# Mutating an antibody Fv against an Rha family regulator

The target is an Rha family transcriptional regulator from Enterobacterales.

Target sequence: MSIEILQRAIDALGSTKKFAEQLGISEQAVGRWKNKYKGIVPSGRVLHVAAISGISPHELRPDLYPNPTDGLPADQQNISTNI

Starting Fv, numbered sequentially along each chain: VH: QVQLVQSGAEVKKPGSSVKVSCKASGGSIRHTIVGWVRQAPGQGLEWVGSVIVAKGKTNYARKFQGRVTITADKSSNIAYMELTSLRFEDTAVYYCARWGQLTPNPLIPLGGLGGEVWGQGTTVTVSS VL: QSALTQPPSASGSPGQSVTISCTGTYNDIDDDDDISWYQQHAGKVPKLMIFEEDQRASGVPDRFSGSKSGNTASLTVSGLQAEDEADYYCSSGDYVIGASVFGGGTKLTVL

A model of the two together, with the target as the first chain:
């Protein structure tokens, strides 16, 4: 599950290289998140990954962001109230 | 800017307890990990434990299990560490540290254990 | 109580390079753990220098670099300056839950 979520975030940027460049980290670091850490994003990078990929902080780290709108910008939180 | 301000120095007798507070300002701790690290005089850093604040999930160093309780109050923005059955060897400076960020600020490549924001430390002295 | 071994001291002259090692067992470093380095000047709080093995924290000069090979992490300080005199700690842990193990520390002296 976490690996699939991280892969979706990477795919949103088009490649592992582009994803890593946007975060200012190496492709090896992204590889460690996928393989060593089983798709879990470090707590200090969750909001940045969410911003560049469109994957919510809740999907990336539900232990840190337990509600679906946690960590979203205020304008994106209003989207959930329109249903 | 996020700051962590800890409660003042404590002098305790052996067998008693201490509760150190760590108040955050400039940002909520709700979506962070707060960790506690101590340093005895002339010694190195030693991890005590941490809490994932949103759900109150704790992890403690084996050495402290049974004696330490780490909590956080999301509404007051304060984390706590309580250490019981104090010994002379518990004399140390106790630091809180926050791990994680609250906004998608691209200037902050945060990581590492023990956090990117540290409290000023609380000296706990255990003496008879 | 640390499972990470650092030399207790290191030294170098201004302008030289010094490397501080941090060695664990296979289970301590290669067991899905993240490696960080902290600098602590006397009487000051620790400062994060390197995280995720080789990433410099914000505001850290590029003369500080980190690497990892097998169960050994290394901090290299090039172009050594007097203000680099401090204690240096490696840390290995699970950044998912904030668990950590610290090395015993290395006192770096600038001659």
């Amino acid at each position: 599950m976490s690996i699939e979520i991280l892969q979706r975030a990477i795919d949103a940027l088009g490649s592992t290289k582009k994803f890593a460049e946007q975060l200012g980290i190496s492709e090896q670091a992204v590889g460690r998140w996928k393989n060593k850490y089983k798709g879990i994003v470090p707590s200090g990078r969750v909001l940045h990954v969410a911003a560049i990929s469109g994957i919510s902080p809740h999907e990336l780290r539900p232990d840190l962001y337990p509600n679906p709108t946690d960590g979203l910008p205020a304008d994106q939180q209003n989207i959930s109230t329109n249903i | 800017q996020v700051q962590l301000v800890q409660s003042g120095a404590e002098v305790k007798k052996p067998g008693s307890s201490v509760k150190v507070s760590c108040k955050a300002s400039g940002g909520s701790i709700r979506h962070t990990i707060v960790g506690w690290v101590r340093q005895a005089p002339g010694q190195g850093l030693e991890w005590v434990g941490s809490v994932i604040v949103a759900k109150g999930k704790t992890n403690y160093a084996r050495k402290f299990q049974g004696r330490v309780t780490i909590t956080a109050d999301k509404s007051s923005n304060i984390a706590y560490m309580e250490l019981t059955s104090l010994r002379f060897e518990d004399t140390a400076v106790y630091y809180c540290a926050r791990w994680g960020q609250l906004t998608p600020n691209p200037l902050i490549p945060l990581g590492g254990l023990g956090g990117e924001v540290w409290g000023q430390g609380t000296t706990v002295t255990v003496s008879s | 109580q640390s499972a990470l071994t650092q030399p207790p001291s290191a030294s170098g002259s201004p302008g030289q390079s010094v490397t501080i090692s941090c060695t664990g067992t296979y289970n301590d470093i290669d067991d899905d753990d993240d490696i960080s380095w902290y600098q602590q000047h006397a009487g000051k709080v620790p400062k994060l220098m390197i995280f995720e093995e080789d990433q410099r924290a914000s505001g850290v000069p590029d003369r500080f670099s980190g690497s990892k090979s097998g169960n050994t992490a290394s901090l290299t300080v090039s172009g050594l300056q007097a203000e680099d005199e401090a204690d240096y700690y490696c840390s290995s842990g699970d950044y998912v839950i904030g668990a950590s193990v610290f090395g015993g520390g290395t006192k770096l002296t600038v001659l």

All structures and outcomes here are computed predictions, not laboratory measurements.

## Heavy His31Ile, light Tyr95Val

Problem: This pair of mutations improves on the starting design. Agree or disagree?

Solution: Disagree; predicted binding is worse. Originally, heavy His31 hydrogen-bonds to the target's Leu64 backbone and rests against its Tyr65 and Asp70, while light Tyr95 covers target Tyr37, Val41 and Pro42. The candidate cannot be placed reliably, but losing either ring could matter. The start remains the running best.

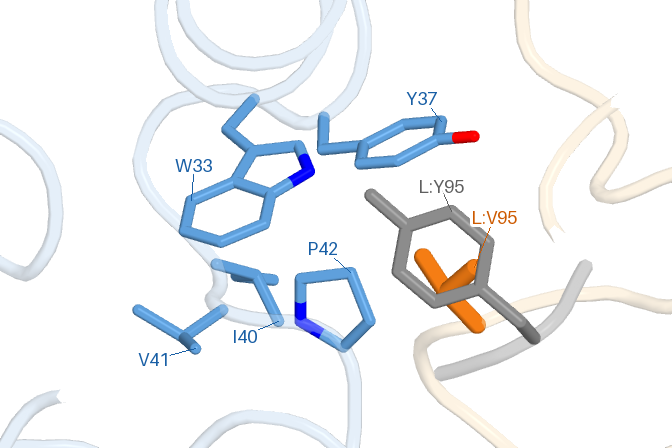
Light Tyr95Val near target Tyr37, Val41 and Pro42, with the old side chain gray, the new one orange and target residues blue. The close-ups each come from a single predicted structure, whose polar contacts are dashed; some don't hold up in repeat predictions, and the text doesn't count them.

## Heavy Ile108Leu and Leu110Phe

Problem: Can this candidate out-bind the running best?

Solution: No, it is predicted to tie and is set aside. Neither residue at heavy 108 makes steady contact. Heavy Leu110 lies against target Gly44, whereas phenylalanine only grazes target Arg45 and His48, so the extra bulk seems to add little.

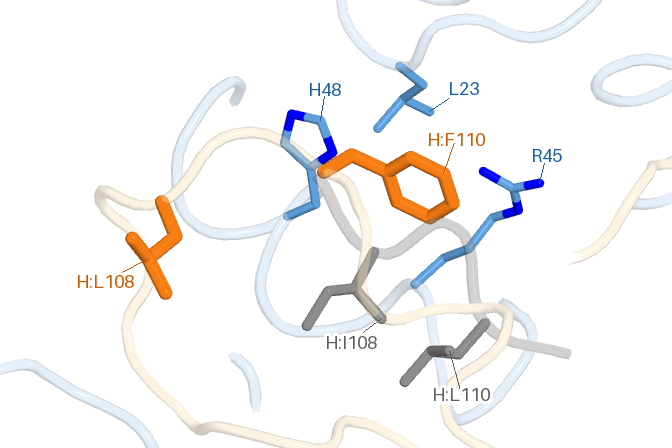
Heavy Leu110Phe and Ile108Leu near target Arg45 and His48, with the old binder laid onto the new pose.

## Heavy Thr103Asn, light Gln55Phe

Problem: Does this candidate gain or lose affinity relative to the running best?

Solution: Neither, by prediction, so it is not kept. Heavy 103 brushes target Leu47 before and after. Light Gln55 skims target Gly24, Ile25 and Arg45, while phenylalanine settles against Ile25, a reasonable hydrophobic pairing that brings no evident net benefit.

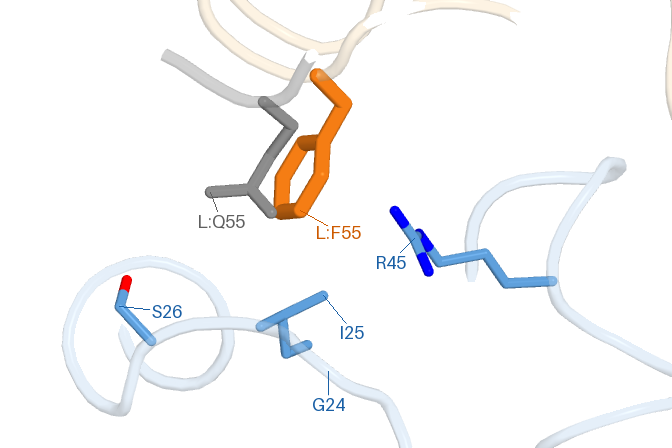
Light Gln55Phe beside target Gly24, Ile25 and Arg45.

## Heavy His31Thr, light Glu52Tyr

Problem: True or false: this candidate binds less tightly than the running best.

Solution: True, as modelled, and it is dropped. Light Glu52 has a salt bridge with target Arg45 and a backbone hydrogen bond with target Arg32. Tyrosine lacks the charge, and threonine may be too short to replace heavy His31's bond to target Leu64. Both are inferences, since the new arrangement is uncertain.

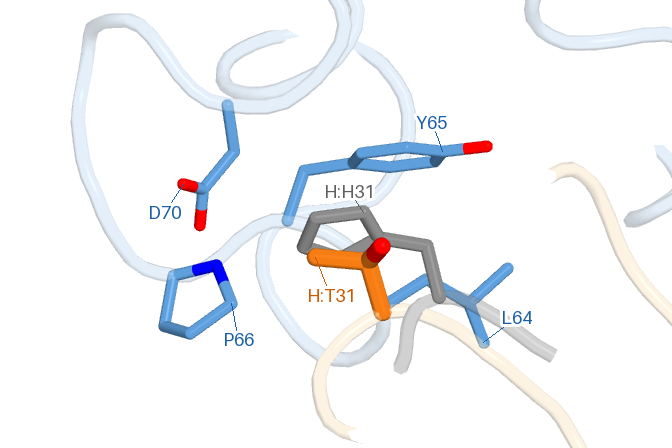
Heavy His31Thr beside target Leu64, Tyr65 and Asp70.

## Heavy Ile108Val and Leu110Ile, light Glu52Arg

Problem: Would this candidate bind better or worse than the running best?

Solution: Far worse, the prediction says, with no dependable placement on the target. The heavy mutations are conservative, though one alters the residue lying on target Gly44. The likelier culprit is light Glu52Arg, which replaces the acidic partner of target Arg45 with a like charge.

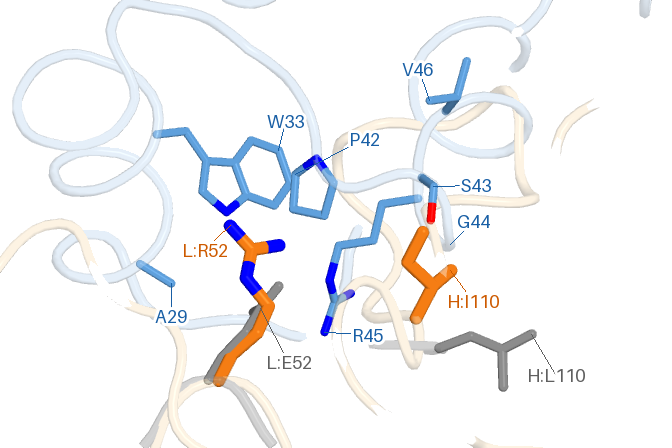
Light Glu52Arg and heavy Leu110Ile near target Gly44 and Arg45, with the candidate laid onto the earlier design's pose.

## Heavy Ala54Phe, light Tyr95Phe

Problem: What happens to binding when both phenylalanines go in?

Solution: Predicted binding decreases sharply. Heavy Ala54 nestles against target Leu64 and Pro66, where a ring may not fit. Light 95 keeps the ring that met target Tyr37 but loses its hydroxyl. Without a trustworthy structure for the candidate, either could be responsible.

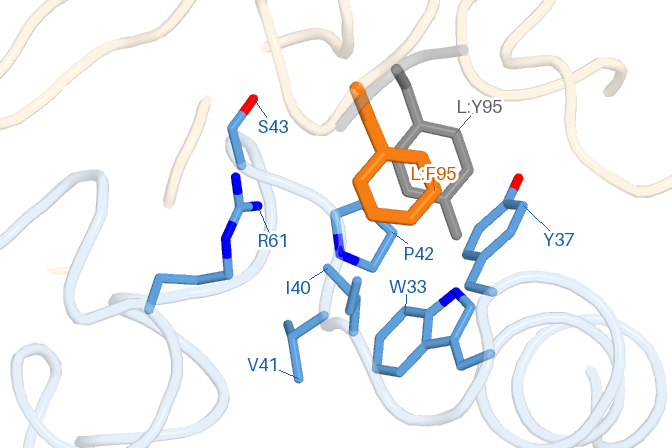
Light Tyr95Phe among target Trp33, Tyr37, Val41 and Pro42.

## Heavy Pro109Tyr, light Asp34Phe

Problem: This candidate is a better binder than the running best. Agree or disagree?

Solution: Disagree; it is computed to be about equal and is not adopted. Heavy 109 goes from grazing target Arg45 to leaning on target His48. Light 34 keeps its backbone hydrogen bond with target Tyr37 and adds packing against Tyr37 and Pro42, while light Glu53 gains a hydrogen bond to that tyrosine. These added contacts leave the tie unexplained.

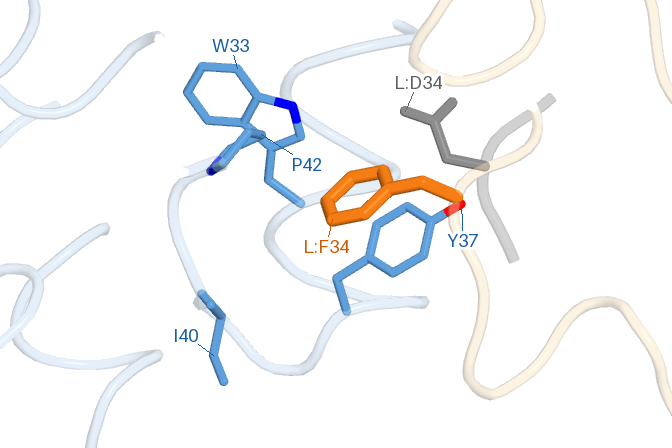
Light Asp34Phe beside target Tyr37 and Pro42.

## Heavy His31Asp and Pro106Gly

Problem: Can these mutations beat the running best?

Solution: No, predicted binding falls far short, and the complex is poorly defined. Aspartate puts a negative charge where heavy His31 met target Asp70, which may cause repulsion. Heavy Pro106 only brushes target His48, but glycine could loosen CDR-H3.

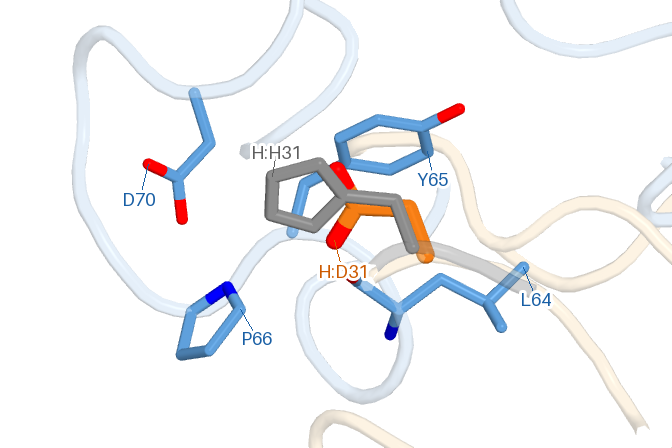
Heavy His31Asp near target Leu64, Tyr65 and Asp70, with the candidate laid onto the earlier design's pose.

## Heavy His31Lys and Leu110Trp, light Val96Asp

Problem: Is affinity gained or lost relative to the running best?

Solution: Much of the predicted affinity is lost. Light Val96 touches target Ile40 and makes a backbone hydrogen bond with target Arg61; aspartate probably suits the hydrophobic isoleucine poorly. Heavy His31 also disappears, and a bulky ring replaces the leucine by target Gly44. No reliable structure emerges to separate these effects.

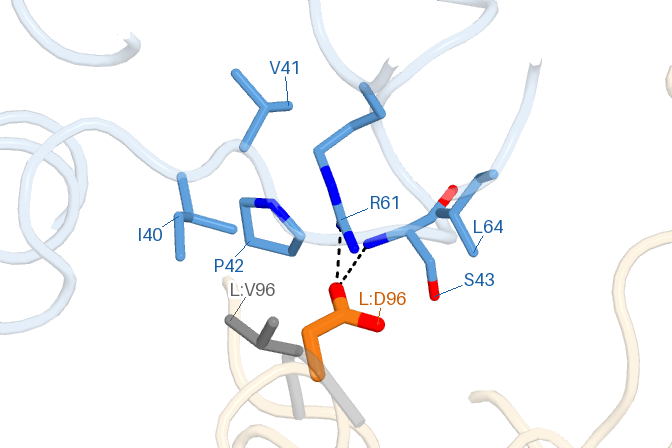
Light Val96Asp beside target Ile40 and Arg61.

## Light Asp31Glu and Tyr95Pro

Problem: True or false: this candidate binds less tightly than the running best.

Solution: False; it is predicted to bind more tightly and becomes the running best. Light Pro95 keeps the packing against target Tyr37 and Pro42, gives up target Val41, and adds backbone hydrogen bonds with target Ser43. Proline's rigidity may hold the loop in a shape suited to that pairing, though its effect is not isolated. Light 31 loses a faint contact with target Lys36, which now forms a salt bridge with light Asp33. Heavy Ile33 moves from target Leu64 to Ser43, and heavy Lys55 reaches target Asp63.

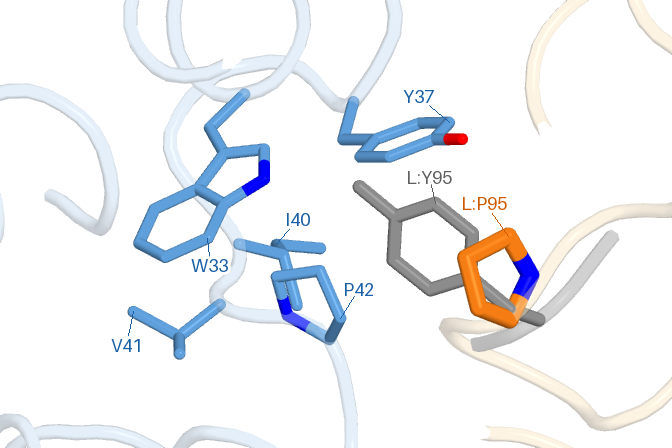
Light Tyr95Pro beside target Tyr37, Val41 and Pro42.

## Heavy Ala54Phe and Leu102Asn, light Gly93Ile

Problem: Would this candidate bind better or worse than the new running best?

Solution: Far worse, as computed, and its position on the target is unresolved. Beforehand, heavy Leu102 has no steady contact and light Gly93 just reaches target Tyr37. Ala54Phe again accompanies a large loss, suggesting crowding against target Leu64 and Pro66, although replacing glycine could also strain CDR-L3.

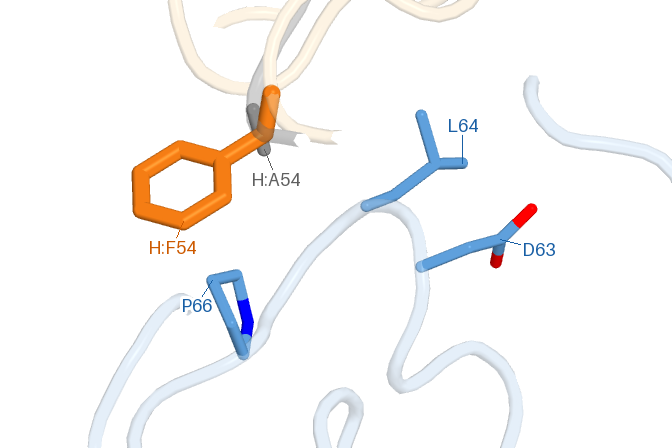
Heavy Ala54Phe beside target Asp63, Leu64 and Pro66.

## Heavy Ile33Val, Ile52Leu and Leu102Asn

Problem: What happens to binding with these three mutations?

Solution: Modelled binding decreases. The shorter heavy Val33 leaves target Ser43 and only skims target Leu64. Heavy 52 still meets target Asp63 and Leu64, and heavy 102 remains unengaged. Heavy Lys55 loses target Asp63, and light Val96 loses target Tyr37 and Arg61, suggesting that small changes in shape spread across the interface.

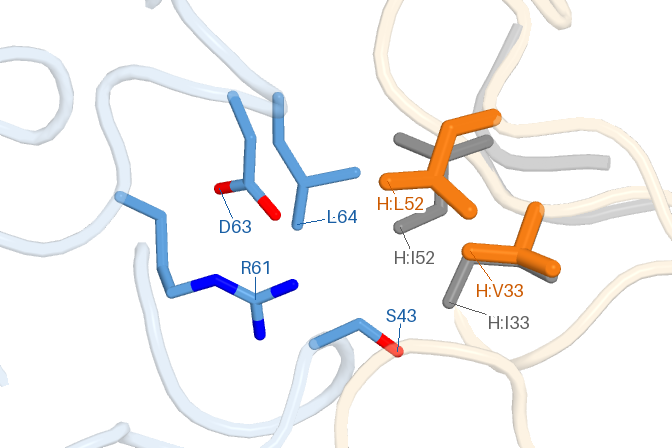
Heavy Ile52Leu and Ile33Val near target Ser43, Asp63 and Leu64.

## Heavy Leu110Tyr, light Asp94Val

Problem: This candidate improves on the running best. Agree or disagree?

Solution: Disagree; it is expected to bind worse. Heavy 110 stays against target Gly44, while light 94 loses its slight touch on target Tyr37. Light Asp34 and Glu52 gain packing, but heavy Ile33, Ile52 and Lys55 lose target Ser43, Leu64 and Asp63, respectively, apparently a poor trade.

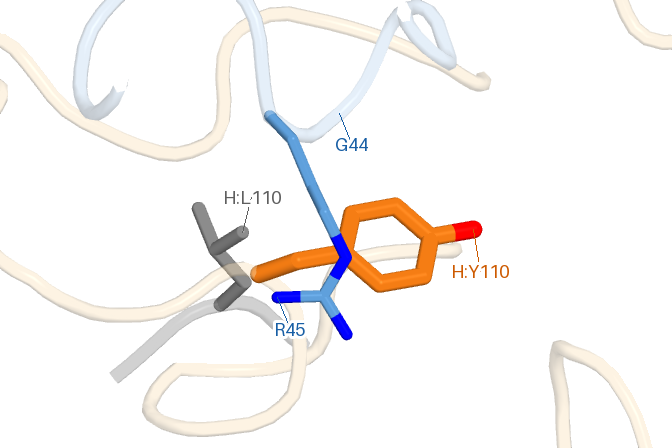
Heavy Leu110Tyr beside target Gly44 and Arg45.

## Heavy Thr103Ile and Asn105Ser

Problem: Can this candidate out-bind the running best?

Solution: Yes, by prediction, and both mutations are carried forward. Neither old residue holds a steady contact in the running best. Now heavy Ile103 brushes target Gly44 and Arg45, and heavy Ser105 sits against target His48. More nonpolar surface at one position and less bulk at the other may let CDR-H3 settle closer.

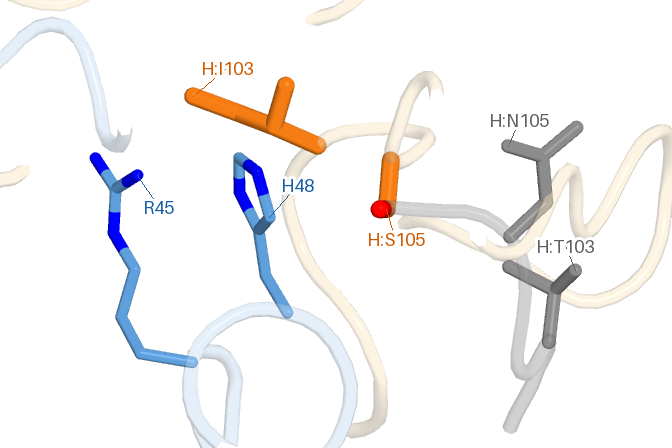
Heavy Thr103Ile and Asn105Ser near target Arg45 and His48, with the old binder laid onto the new pose.

## Heavy Trp99Ile, Pro109Tyr and Leu110Thr

Problem: Does this candidate gain or lose affinity against the updated running best?

Solution: It gains predicted affinity, and all three mutations are kept. Heavy Tyr109 reaches target Pro73, a favorable ring-on-ring pairing, where the old proline had no steady partner. Heavy 110, by now out of contact, grazes target Leu47 as threonine, and heavy 99 still skims target Ser43. Heavy Ile103 and Ile108 close onto target His48. Pro109Tyr appeared earlier in a tie, so any benefit may depend on the surrounding loop.

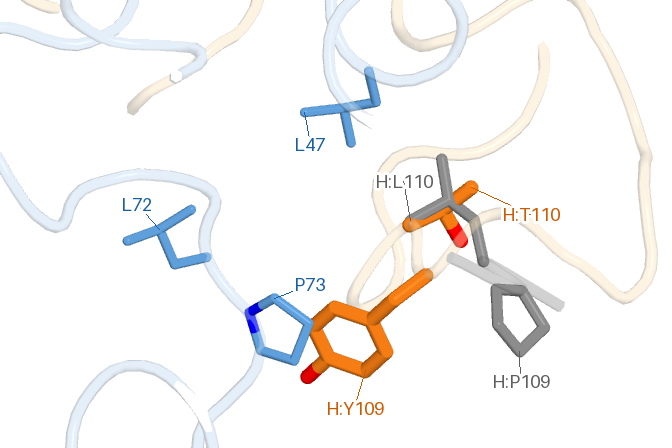
Heavy Pro109Tyr and Leu110Thr near target Leu47, Leu72 and Pro73, with the old binder laid onto the new pose.

## Heavy Gly100Gln, light Asp33Gln and Pro95Ser

Problem: True or false: this candidate binds less tightly than the running best.

Solution: True; predicted binding is much weaker. Neutral light Gln33 loses the salt bridge with target Lys36. Light Ser95 retains the backbone bonds with target Ser43 but not proline's packing against target Tyr37 and Pro42. Heavy 100 stays marginal, yet neighboring Gln101 loses its hydrogen bonds to the target's Ser43 and Leu47 backbone. New packing by heavy Leu102 and Pro104 apparently cannot compensate.

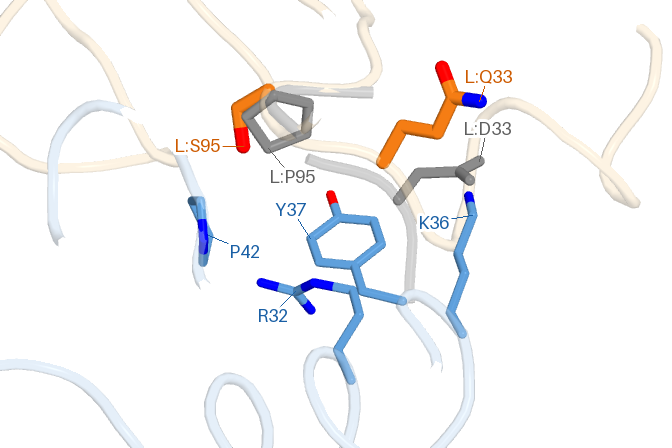
Light Pro95Ser and Asp33Gln near target Lys36, Tyr37 and Pro42.

## Heavy Tyr109Pro, light Asp94Glu

Problem: Would this candidate bind better or worse than the running best?

Solution: Far worse, as modelled. Restoring heavy Pro109 removes the contact with target Pro73, and light 94 no longer brushes target Tyr37. Heavy Ile33 leaves target Ser43, and heavy Gln101 again loses its bonds to target Ser43 and Leu47. The tyrosine may help seat CDR-H3, though the light mutation could contribute.

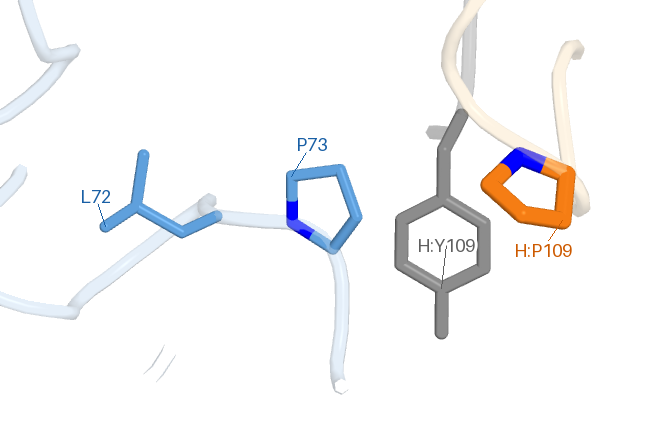
Heavy Tyr109Pro beside target Leu72 and Pro73.

## Heavy His31Trp and Leu113Val, light Pro95Val

Problem: What happens to binding when these mutations enter the running best?

Solution: Predicted binding drops steeply, and the Fv shifts on the target. Heavy Trp31 still covers target Tyr65 and Asp70 but lacks histidine's bond to target Leu64. Light Val95 meets target Tyr37 and Ile40 but forfeits Pro42 and the Ser43 bonds. Heavy 113 loses a faint touch on target Tyr65. Packing seems a poor substitute for these hydrogen bonds.

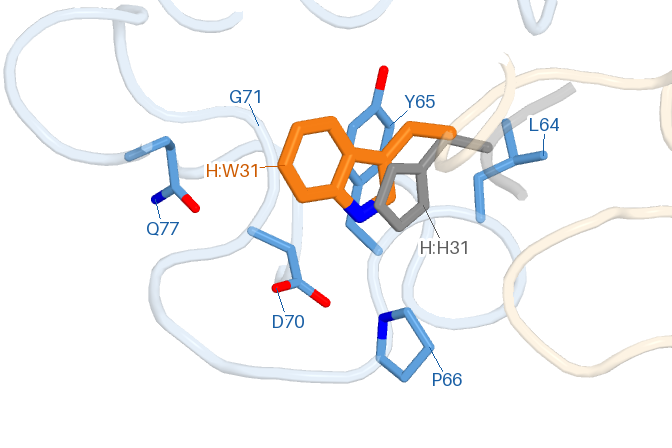
Heavy His31Trp beside target Leu64, Tyr65 and Asp70.

## What this target wants from a binder

The overall best combines light Asp31Glu and Tyr95Pro with heavy Trp99Ile, Thr103Ile, Asn105Ser, Pro109Tyr and Leu110Thr. It is predicted to bind far better than the start, with a confidently modelled interface.

Final design: VH: QVQLVQSGAEVKKPGSSVKVSCKASGGSIRHTIVGWVRQAPGQGLEWVGSVIVAKGKTNYARKFQGRVTITADKSSNIAYMELTSLRFEDTAVYYCARIGQLIPSPLIYTGGLGGEVWGQGTTVTVSS VL: QSALTQPPSASGSPGQSVTISCTGTYNDIDEDDDISWYQQHAGKVPKLMIFEEDQRASGVPDRFSGSKSGNTASLTVSGLQAEDEADYYCSSGDPVIGASVFGGGTKLTVL

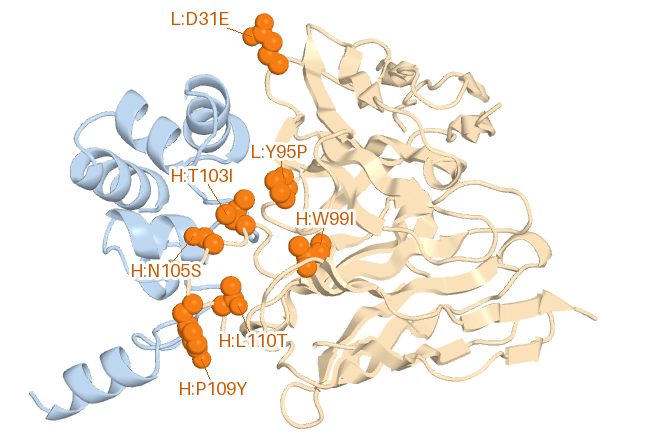
The whole final complex, with the target pale blue, the binder pale orange and side chains that differ from the start as orange spheres.

The predictions favor hydrogen bonds to the target's backbone, supported by close packing. Light Pro95 supplies both at target Tyr37, Pro42 and Ser43, heavy His31 at target Leu64 and Tyr65, and heavy Gln101 from target Ser43 to Leu47.

Around these, they favor nonpolar surfaces: small heavy Ala54 against target Leu64 and Pro66, heavy Ile33 and Ile52 at target Ser43 and Leu64, and light Val96 at target Ile40. In CDR-H3, isoleucines at 103 and 108 meet target His48, and an aromatic ring at 109 meets target Pro73. Acidic light residues 33, 34, 52 and 53 complement the target's basic Arg32, Lys36 and Arg45.

Because mutations always come in groups here, these preferences are inferences. The predictions argue against replacing heavy His31, putting a large ring at heavy 54, removing the negative charge at light 33 or 52, making light 96 acidic, or giving up light Pro95 or heavy Tyr109 once they are in place.